Reading an antibody interface with a FeoA-like protein

The target is a bacterial ferrous iron transporter FeoA-like domain-containing protein.

Target sequence: MNLLEAEEGKEYIVKEILTDDEELNAFLFSLGCYSGEPITVISHLKGGCVVSIKDGRYNMDTDLAKAISI

Starting antibody Fv, with heavy (H:) and light (L:) chains each numbered sequentially: VH: QVQLVQSGAEVKKPGASVKVSCKAFGYTYTKDFIHWVRQAPGQGLEWVGWIARNESMTNYAQKFQGRVTMTRDTSISTAYMELSRLRSDDTAVYYCARSLGLSFYLDIWGQGTMVTVSS VL: DIQMTQSPSSVSASVGDRVTIACRASESINNKLNWYQQRPGKAPQLLIYAASNLHSGVPSRFSGSGSGTDFTLTINSLQPEDFATYYCQQSDSPSLTFGGGTKLEIK

In silico complex, binder last:
């Protein structure tokens, strides 16, 4: 399953990041978004979701949220 | 040769929305973040948020959550910031600026767009 | 958010003087501190990134130092074109914050 399918407010563990973009993946890693780390969907939006990674909150579009397996 | 060119000044009434554009020239538009920074008359710089180079992620300052939307159209190398439910204390010059890669120092700035909110 | 405190808020100095501007972070930001110059009526311009690295085209009379929480911008041999407001900004967090600025006035 991916972040678009997550329950709001429930903590999941990132399984893998399914993108070919090495710089985006390195950026996600620097935020704490990589395999084995906790992630929570705070709210679903039209066109993506708001996620919590460590103490930060970020808006992710639909394509990126689909690429984050949980 | 590398530059960011912003749309022209705007005058708005309270409660309206404004959308400012920022067009990039002279570099490959693939590896950057576009930040928006505002400055009220006589005041300091205030970071509003950023949008990632592929529009996949945004991050907004907490005070703007729910009122700001940042978008990009990579086919025309243009970023946008839309601010809704305007009030008089949103009167400011709005700058776009870029950062490359994973660093967040702002090496190229647009010329600024004055947004005036008055009744 | 990481708070950035600049001091002094303004300073007056003469051409040829050495001027020092301080910036303090509310928590350690390692070396992830950047400095900007804003001349009146103009957009800000990057001076220094990662505490001490001069951006391309910046005169060598500018220098930056510090790490952790305490940072300094120094202008050696002040020139008339250095009349501006100077801002520090942290990039240790993906949510950027600026200092309040230091206005440099030439006597």
């Amino acid at each position: 399953m991916n972040l678009l399918e997550a329950e709001e407010g429930k903590e999941y563990i990132v399984k893998e990041i399914l993108t070919d973009d090495e710089e985006l993946n390195a950026f996600l890693f620097s935020l704490g978004c990589y395999s084995g780390e906790p992630i929570t969907v705070i709210s679903h939006l039209k066109g993506g979701c708001v996620v919590s990674i460590k103490d930060g909150r970020y808006n992710m579009d639909t394509d990126l949220a689909k690429a984050i397996s949980i | 040769q590398v530059q960011l060119v912003q749309s022209g000044a705007e005058v708005k009434k309270p409660g309206a929305s404004v959308k400012v554009s920022c067009k990039a020239f002279g570099y490959t538009y693939t590896k950057d973040f576009i930040h928006w920074v505002r400055q009220a008359p006589g005041q300091g710089l205030e970071w509003v948020g950023w949008i990632a180079r592929n529009e996949s992620m945004t991050n907004y300052a907490q005070k703007f959550q729910g009122r700001v939307t940042m978008t990009r159209d990579t086919s025309i190398s243009t970023a946008y910031m839309e601010l809704s439910r305007l009030r008089s204390d949103d009167t400011a010059v709005y700058y776009c600026a870029r950062s490359l890669g994973l660093s967040f120092y702002l090496d190229i700035w647009g010329q600024g767009t004055m947004v005036t909110v008055s009744s | 958010d990481i708070q950035m405190t600049q001091s002094p808020s303004s300073v007056s100095a003469s051409v040829g003087d050495r001027v020092t501007i301080a910036c303090r972070a509310s928590e350690s930001i390692n070396n992830k501190l950047n400095w900007y110059q804003q001349r009146p009526g103009k957009a800000p311009q990057l001076l220094i990134y990662a505490a001490s690295n001069l951006h391309s085209g910046v005169p060598s009379r500018f220098s930056g130092s510090g790490s952790g929480t305490d940072f300094t911008l120094t202008i050696n041999s002040l020139q008339p074109e250095d009349f501006a407001t100077y801002y520090c900004q942290q990039s240790d967090s993906p949510s950027l914050t600026f200092g309040g600025g230091t206005k440099l006035e030439i006597k």

All structures and binding effects described here are computed predictions, not laboratory measurements.

Problem 1. How does the starting design respond to H:M57R and H:N59D in CDR-H2, together with H:L102R in CDR-H3?

Solution. The mutant is less likely to bind, by the model. Originally, H:M57 nestles among target F27, L28, Y58, M60 and L64, H:N59 rests on target Y58, and H:L102 meets target A26 and F27. Charges probably suit this greasy surface poorly, but the mutant cannot be placed reliably, and no single mutation can be blamed.

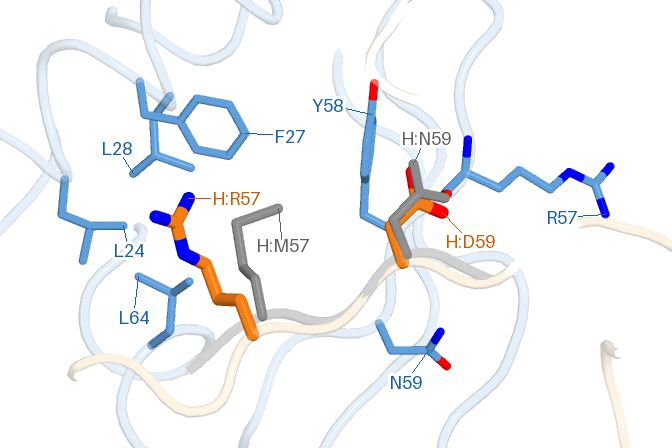
H:M57R and H:N59D are overlaid on the earlier pose near target F27, Y58 and L64, with old side chains gray, new ones orange and target residues blue. These views use one predicted model apiece and draw its polar contacts as dashes; only those that persist from model to model count as bonds in the text.

Problem 2. What does H:F33V do in CDR-H1?

Solution. Predicted binding is about the same, so the starting design stays. Both phenylalanine and valine touch target F27, suggesting that a smaller hydrophobic group suffices here.

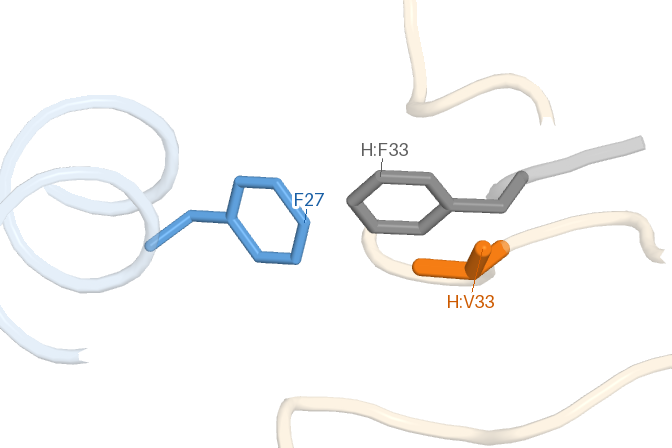
H:F33V is shown beside target F27.

Problem 3. What follows from combining H:F33Y with H:S56T and H:T58I in CDR-H2?

Solution. The combination is expected to hurt. In the starting design, H:F33 touches target F27, while H:S56 and H:T58 pair backbone to backbone with target strand residues D61 and N59. Isoleucine lacks the hydroxyl with which H:T58 also bonds to target N59, but the mutant's placement is too uncertain to reveal the cause.

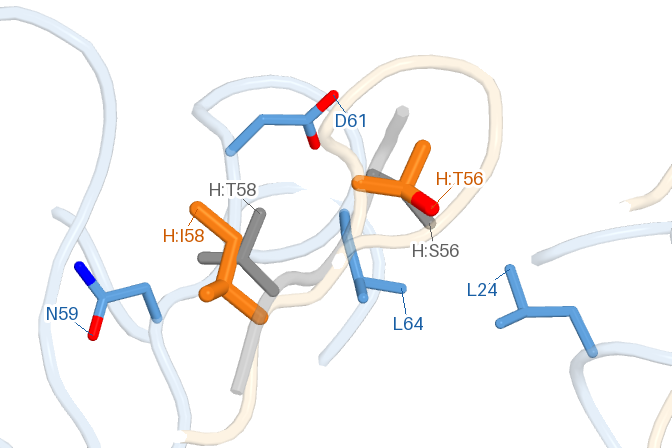
H:S56T and H:T58I appear with target N59, D61 and L64.

Problem 4. How does H:S56H fare alone?

Solution. Expected affinity barely moves, and serine stays. Histidine keeps the backbone bond to target D61 and the contact with target L64, adding packing and another hydrogen bond to D61. These extra contacts bring no evident advantage.

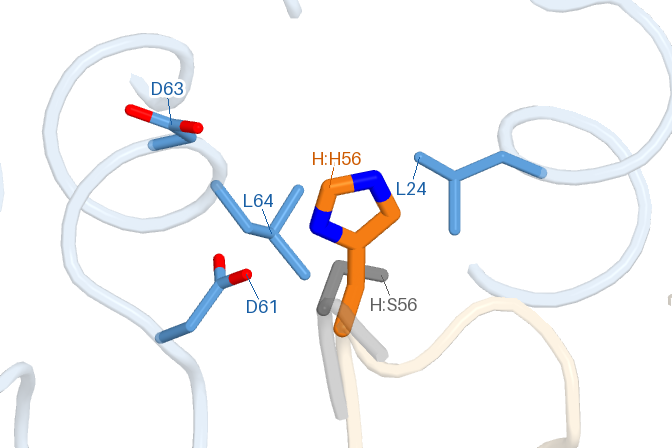
H:S56H is drawn near target D61, D63 and L64.

Problem 5. What if H:S56H comes with H:W50M and H:T58N, all in CDR-H2?

Solution. The result is a predicted loss, with no dependable picture of the complex. The mutant gives up the H:W50 ring that lies against target F27 and Y58, and alters a partner of target N59. Since H:S56H alone is neutral, suspicion falls on the other mutations or on the combination.

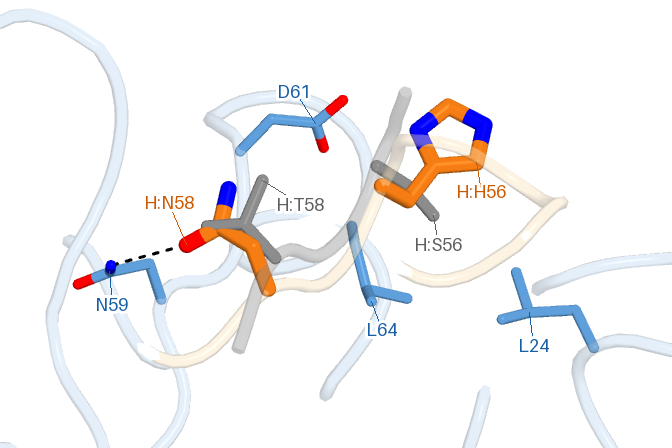
H:S56H and H:T58N appear beside target N59, D61 and L64.

Problem 6. What is the effect of H:R53Y in CDR-H2?

Solution. It brings a large predicted gain and gives the best design so far. Arginine forms salt bridges with target D21 and E23. Tyrosine instead hydrogen-bonds to D21 and to the backbone of target L24. Where this target loop meets the helix, a rigid ring with a well-placed hydroxyl seems to matter more than opposite charge.

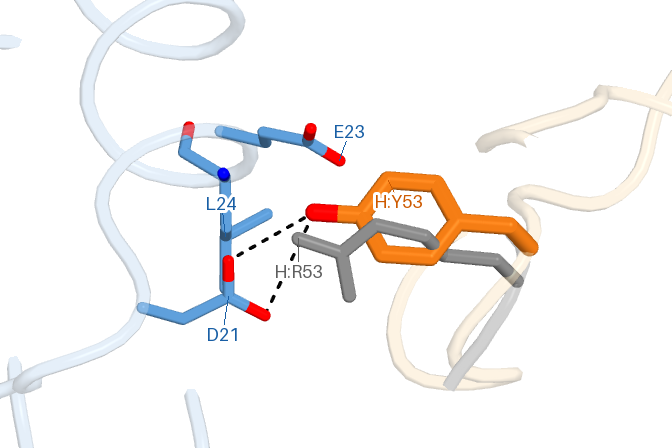
H:R53Y is shown with target D21, E23 and L24.

Problem 7. With H:Y53 in place, what does H:L102S do in CDR-H3?

Solution. It is expected to enhance affinity and is carried forward. Leucine and serine both touch target F27, so the contacts do not explain the gain. A small polar residue may be easier to accommodate if this position is partly exposed to water.

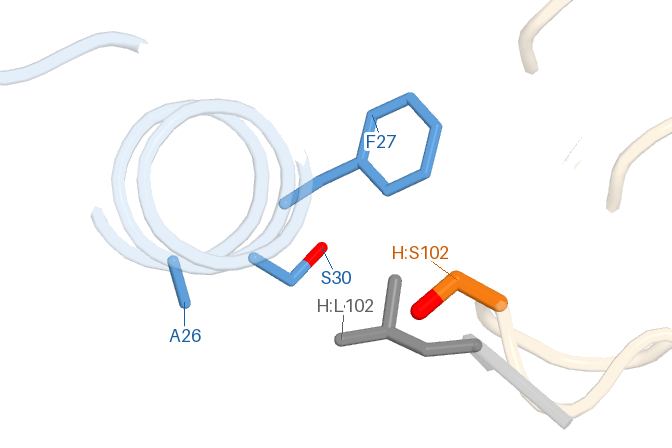
H:L102S appears near target A26, F27 and S30.

Problem 8. How do H:Y53H and H:T58S fare alongside H:F104V in CDR-H3?

Solution. By the model, this mutant is far less likely to bind than the best design so far. Histidine keeps the bond to target D21 but loses tyrosine's packing there and its bond to the target L24 backbone. Valine loses the contact H:F104 makes with target F27. Serine preserves the bonds to target N59, and H:N54 gains one to target D21. Binder positions 53 and 104 are thus the likelier culprits, though neither is isolated.

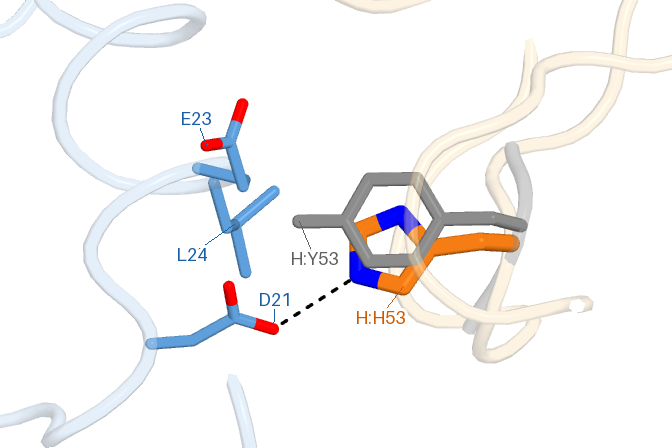
H:Y53H is drawn with target D21, E23 and L24.

Problem 9. What happens with H:N54Y in CDR-H2?

Solution. A large loss is predicted. Asparagine only grazes target D21 and L24. Tyrosine presses against L24, while H:Y53 loses its bond to that residue's backbone. The added bulk probably unsettles its neighbor.

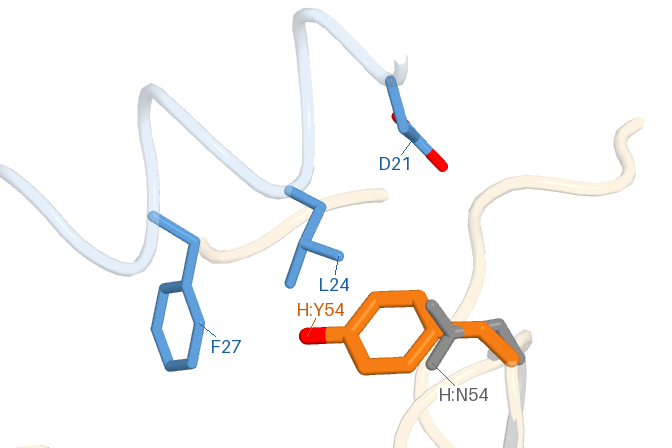
H:N54Y is shown near target D21, L24 and F27.

Problem 10. How does H:F104I affect the design?

Solution. It is expected to reduce affinity sharply. Phenylalanine rests against target F27, whereas isoleucine finds no lasting contact, and H:S102 also parts from F27. Hydrophobicity alone appears insufficient: as valine also suggests, the ring's reach or flat shape matters.

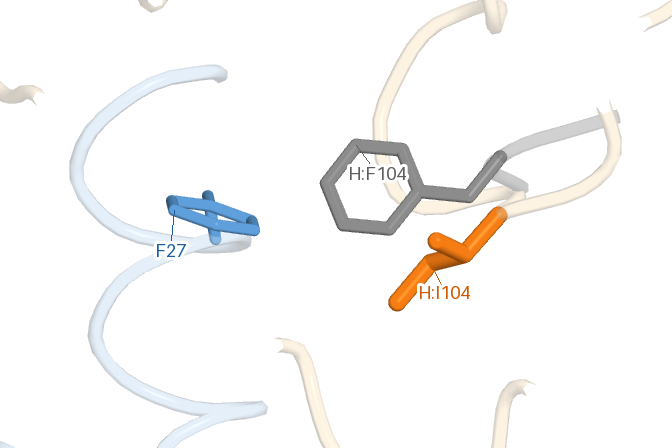
H:F104I appears beside target F27.

Problem 11. What comes of H:A52I and H:E55G in CDR-H2, plus L:D92Y in CDR-L3?

Solution. Together they are expected to help greatly, and all three enter the best design so far. Isoleucine reaches target F27, where alanine has no stable contact. Glycine, like glutamate, only skims target D61, but may ease the loop's turn or relieve charge repulsion. Neither L:D92 nor L:Y92 consistently touches the target. The credit belongs to the set.

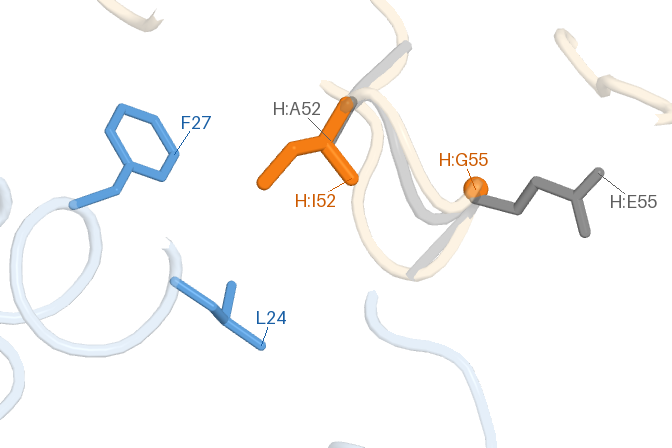
H:A52I and H:E55G are drawn with target L24 and F27.

Problem 12. On this background, what does H:F33R do?

Solution. It is expected to reduce affinity. Arginine still touches target F27, and H:M57 gains contact with target L31, but H:Y53 loses its packing against target D21 and H:S102 leaves F27. Given that valine is tolerated earlier, charge or length is a plausible cause.

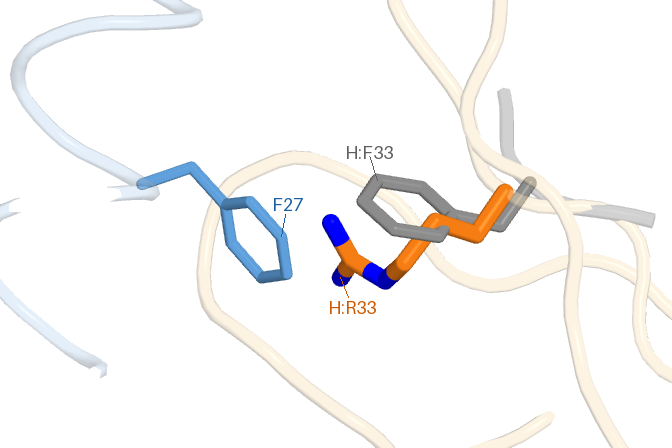
H:F33R is shown next to target F27.

Problem 13. What is the outcome of H:F33I, H:G55N and H:N59W together?

Solution. The predicted loss is large. Isoleucine retains contact with target F27, H:N55 brushes target D61 as glycine does, and tryptophan spreads from target Y58 onto G56 and R57. H:M57 again reaches target L31, while H:Y53 stops packing against target D21. Losing glycine or adding bulk could strain CDR-H2, but the effects cannot be separated.

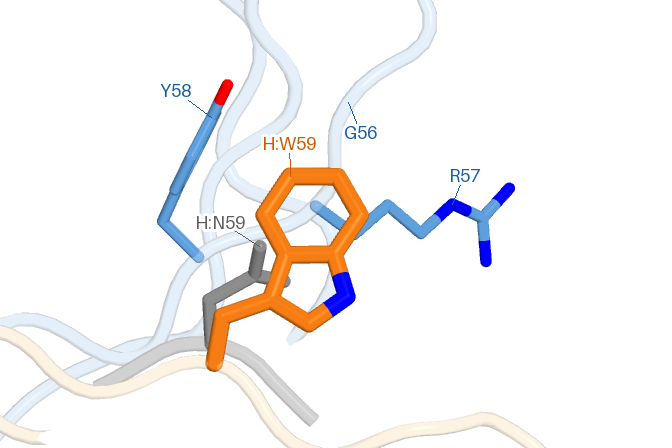
H:N59W appears with target G56, R57 and Y58.

Problem 14. What about H:N59S alone?

Solution. The mutant is about as likely to bind, by the model, and is not kept. Serine touches target Y58 as asparagine does, and H:Y53 picks up contact with target E23. The amide seems dispensable.

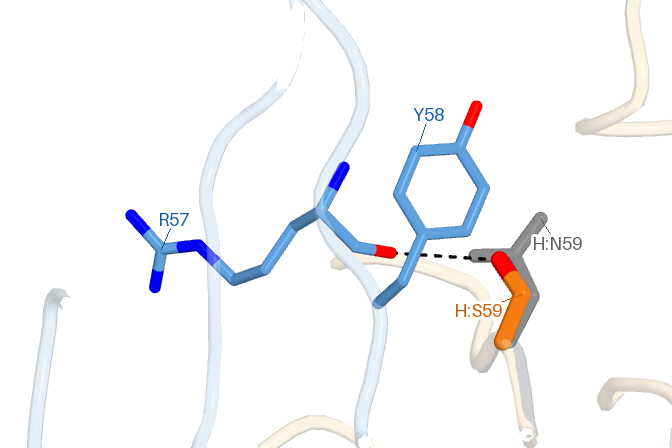
H:N59S is drawn beside target R57 and Y58.

Problem 15. What does H:G55S change?

Solution. It is expected to hurt badly. Serine only brushes target L24 and D61, and H:S56 gains packing against D61, but H:Y53 loses its hydrogen bonds to target D21 and L24 and its packing on D21. Glycine may permit a loop shape that side chains disfavor. Those bonds also form with the earlier H:E55, however, so they do not strictly require glycine.

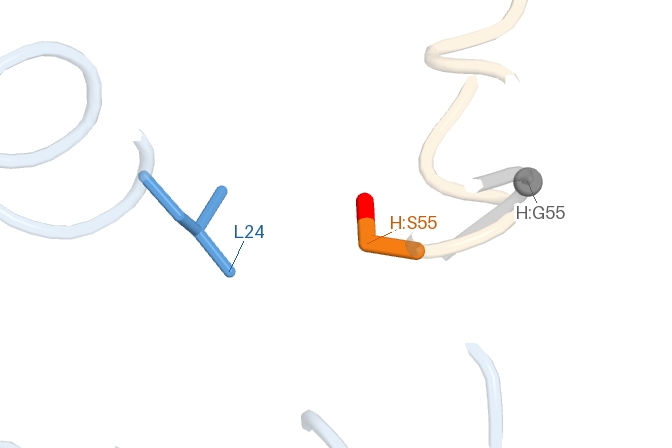
H:G55S is shown near target L24.

The best design overall is the mutant from Problem 11, predicted to be far more likely to bind than the start. It carries H:A52I, H:R53Y, H:E55G, H:L102S and L:D92Y.

Final sequence: VH: QVQLVQSGAEVKKPGASVKVSCKAFGYTYTKDFIHWVRQAPGQGLEWVGWIIYNGSMTNYAQKFQGRVTMTRDTSISTAYMELSRLRSDDTAVYYCARSLGSSFYLDIWGQGTMVTVSS VL: DIQMTQSPSSVSASVGDRVTIACRASESINNKLNWYQQRPGKAPQLLIYAASNLHSGVPSRFSGSGSGTDFTLTINSLQPEDFATYYCQQSYSPSLTFGGGTKLEIK

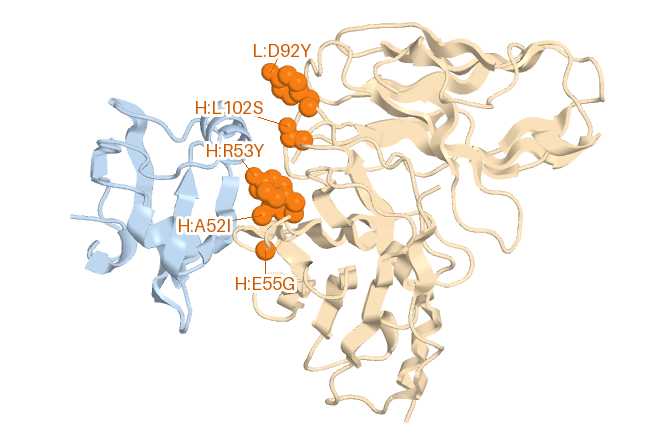
The final complex shows the target in pale blue and the binder in pale orange, with side chains that differ from the start as orange spheres.

The predictions favor a largely hydrophobic cradle around target F27, built from H:F33, H:W50, H:I52, H:M57 and H:F104, with L:P94 against target L31 and Y58. They prefer the aromatic ring at H:104 and serine over leucine at H:102, while tolerating valine at H:33 and serine at H:59.

They also favor polar anchors: H:Y53 bonding to target D21 and the L24 backbone, and the backbones of H:56 and H:58 pairing with the target strand, with glycine between them at H:55. The changes to avoid are added charge around target F27, a bulky ring at H:54, and any mutation that buys new contacts by disturbing H:Y53.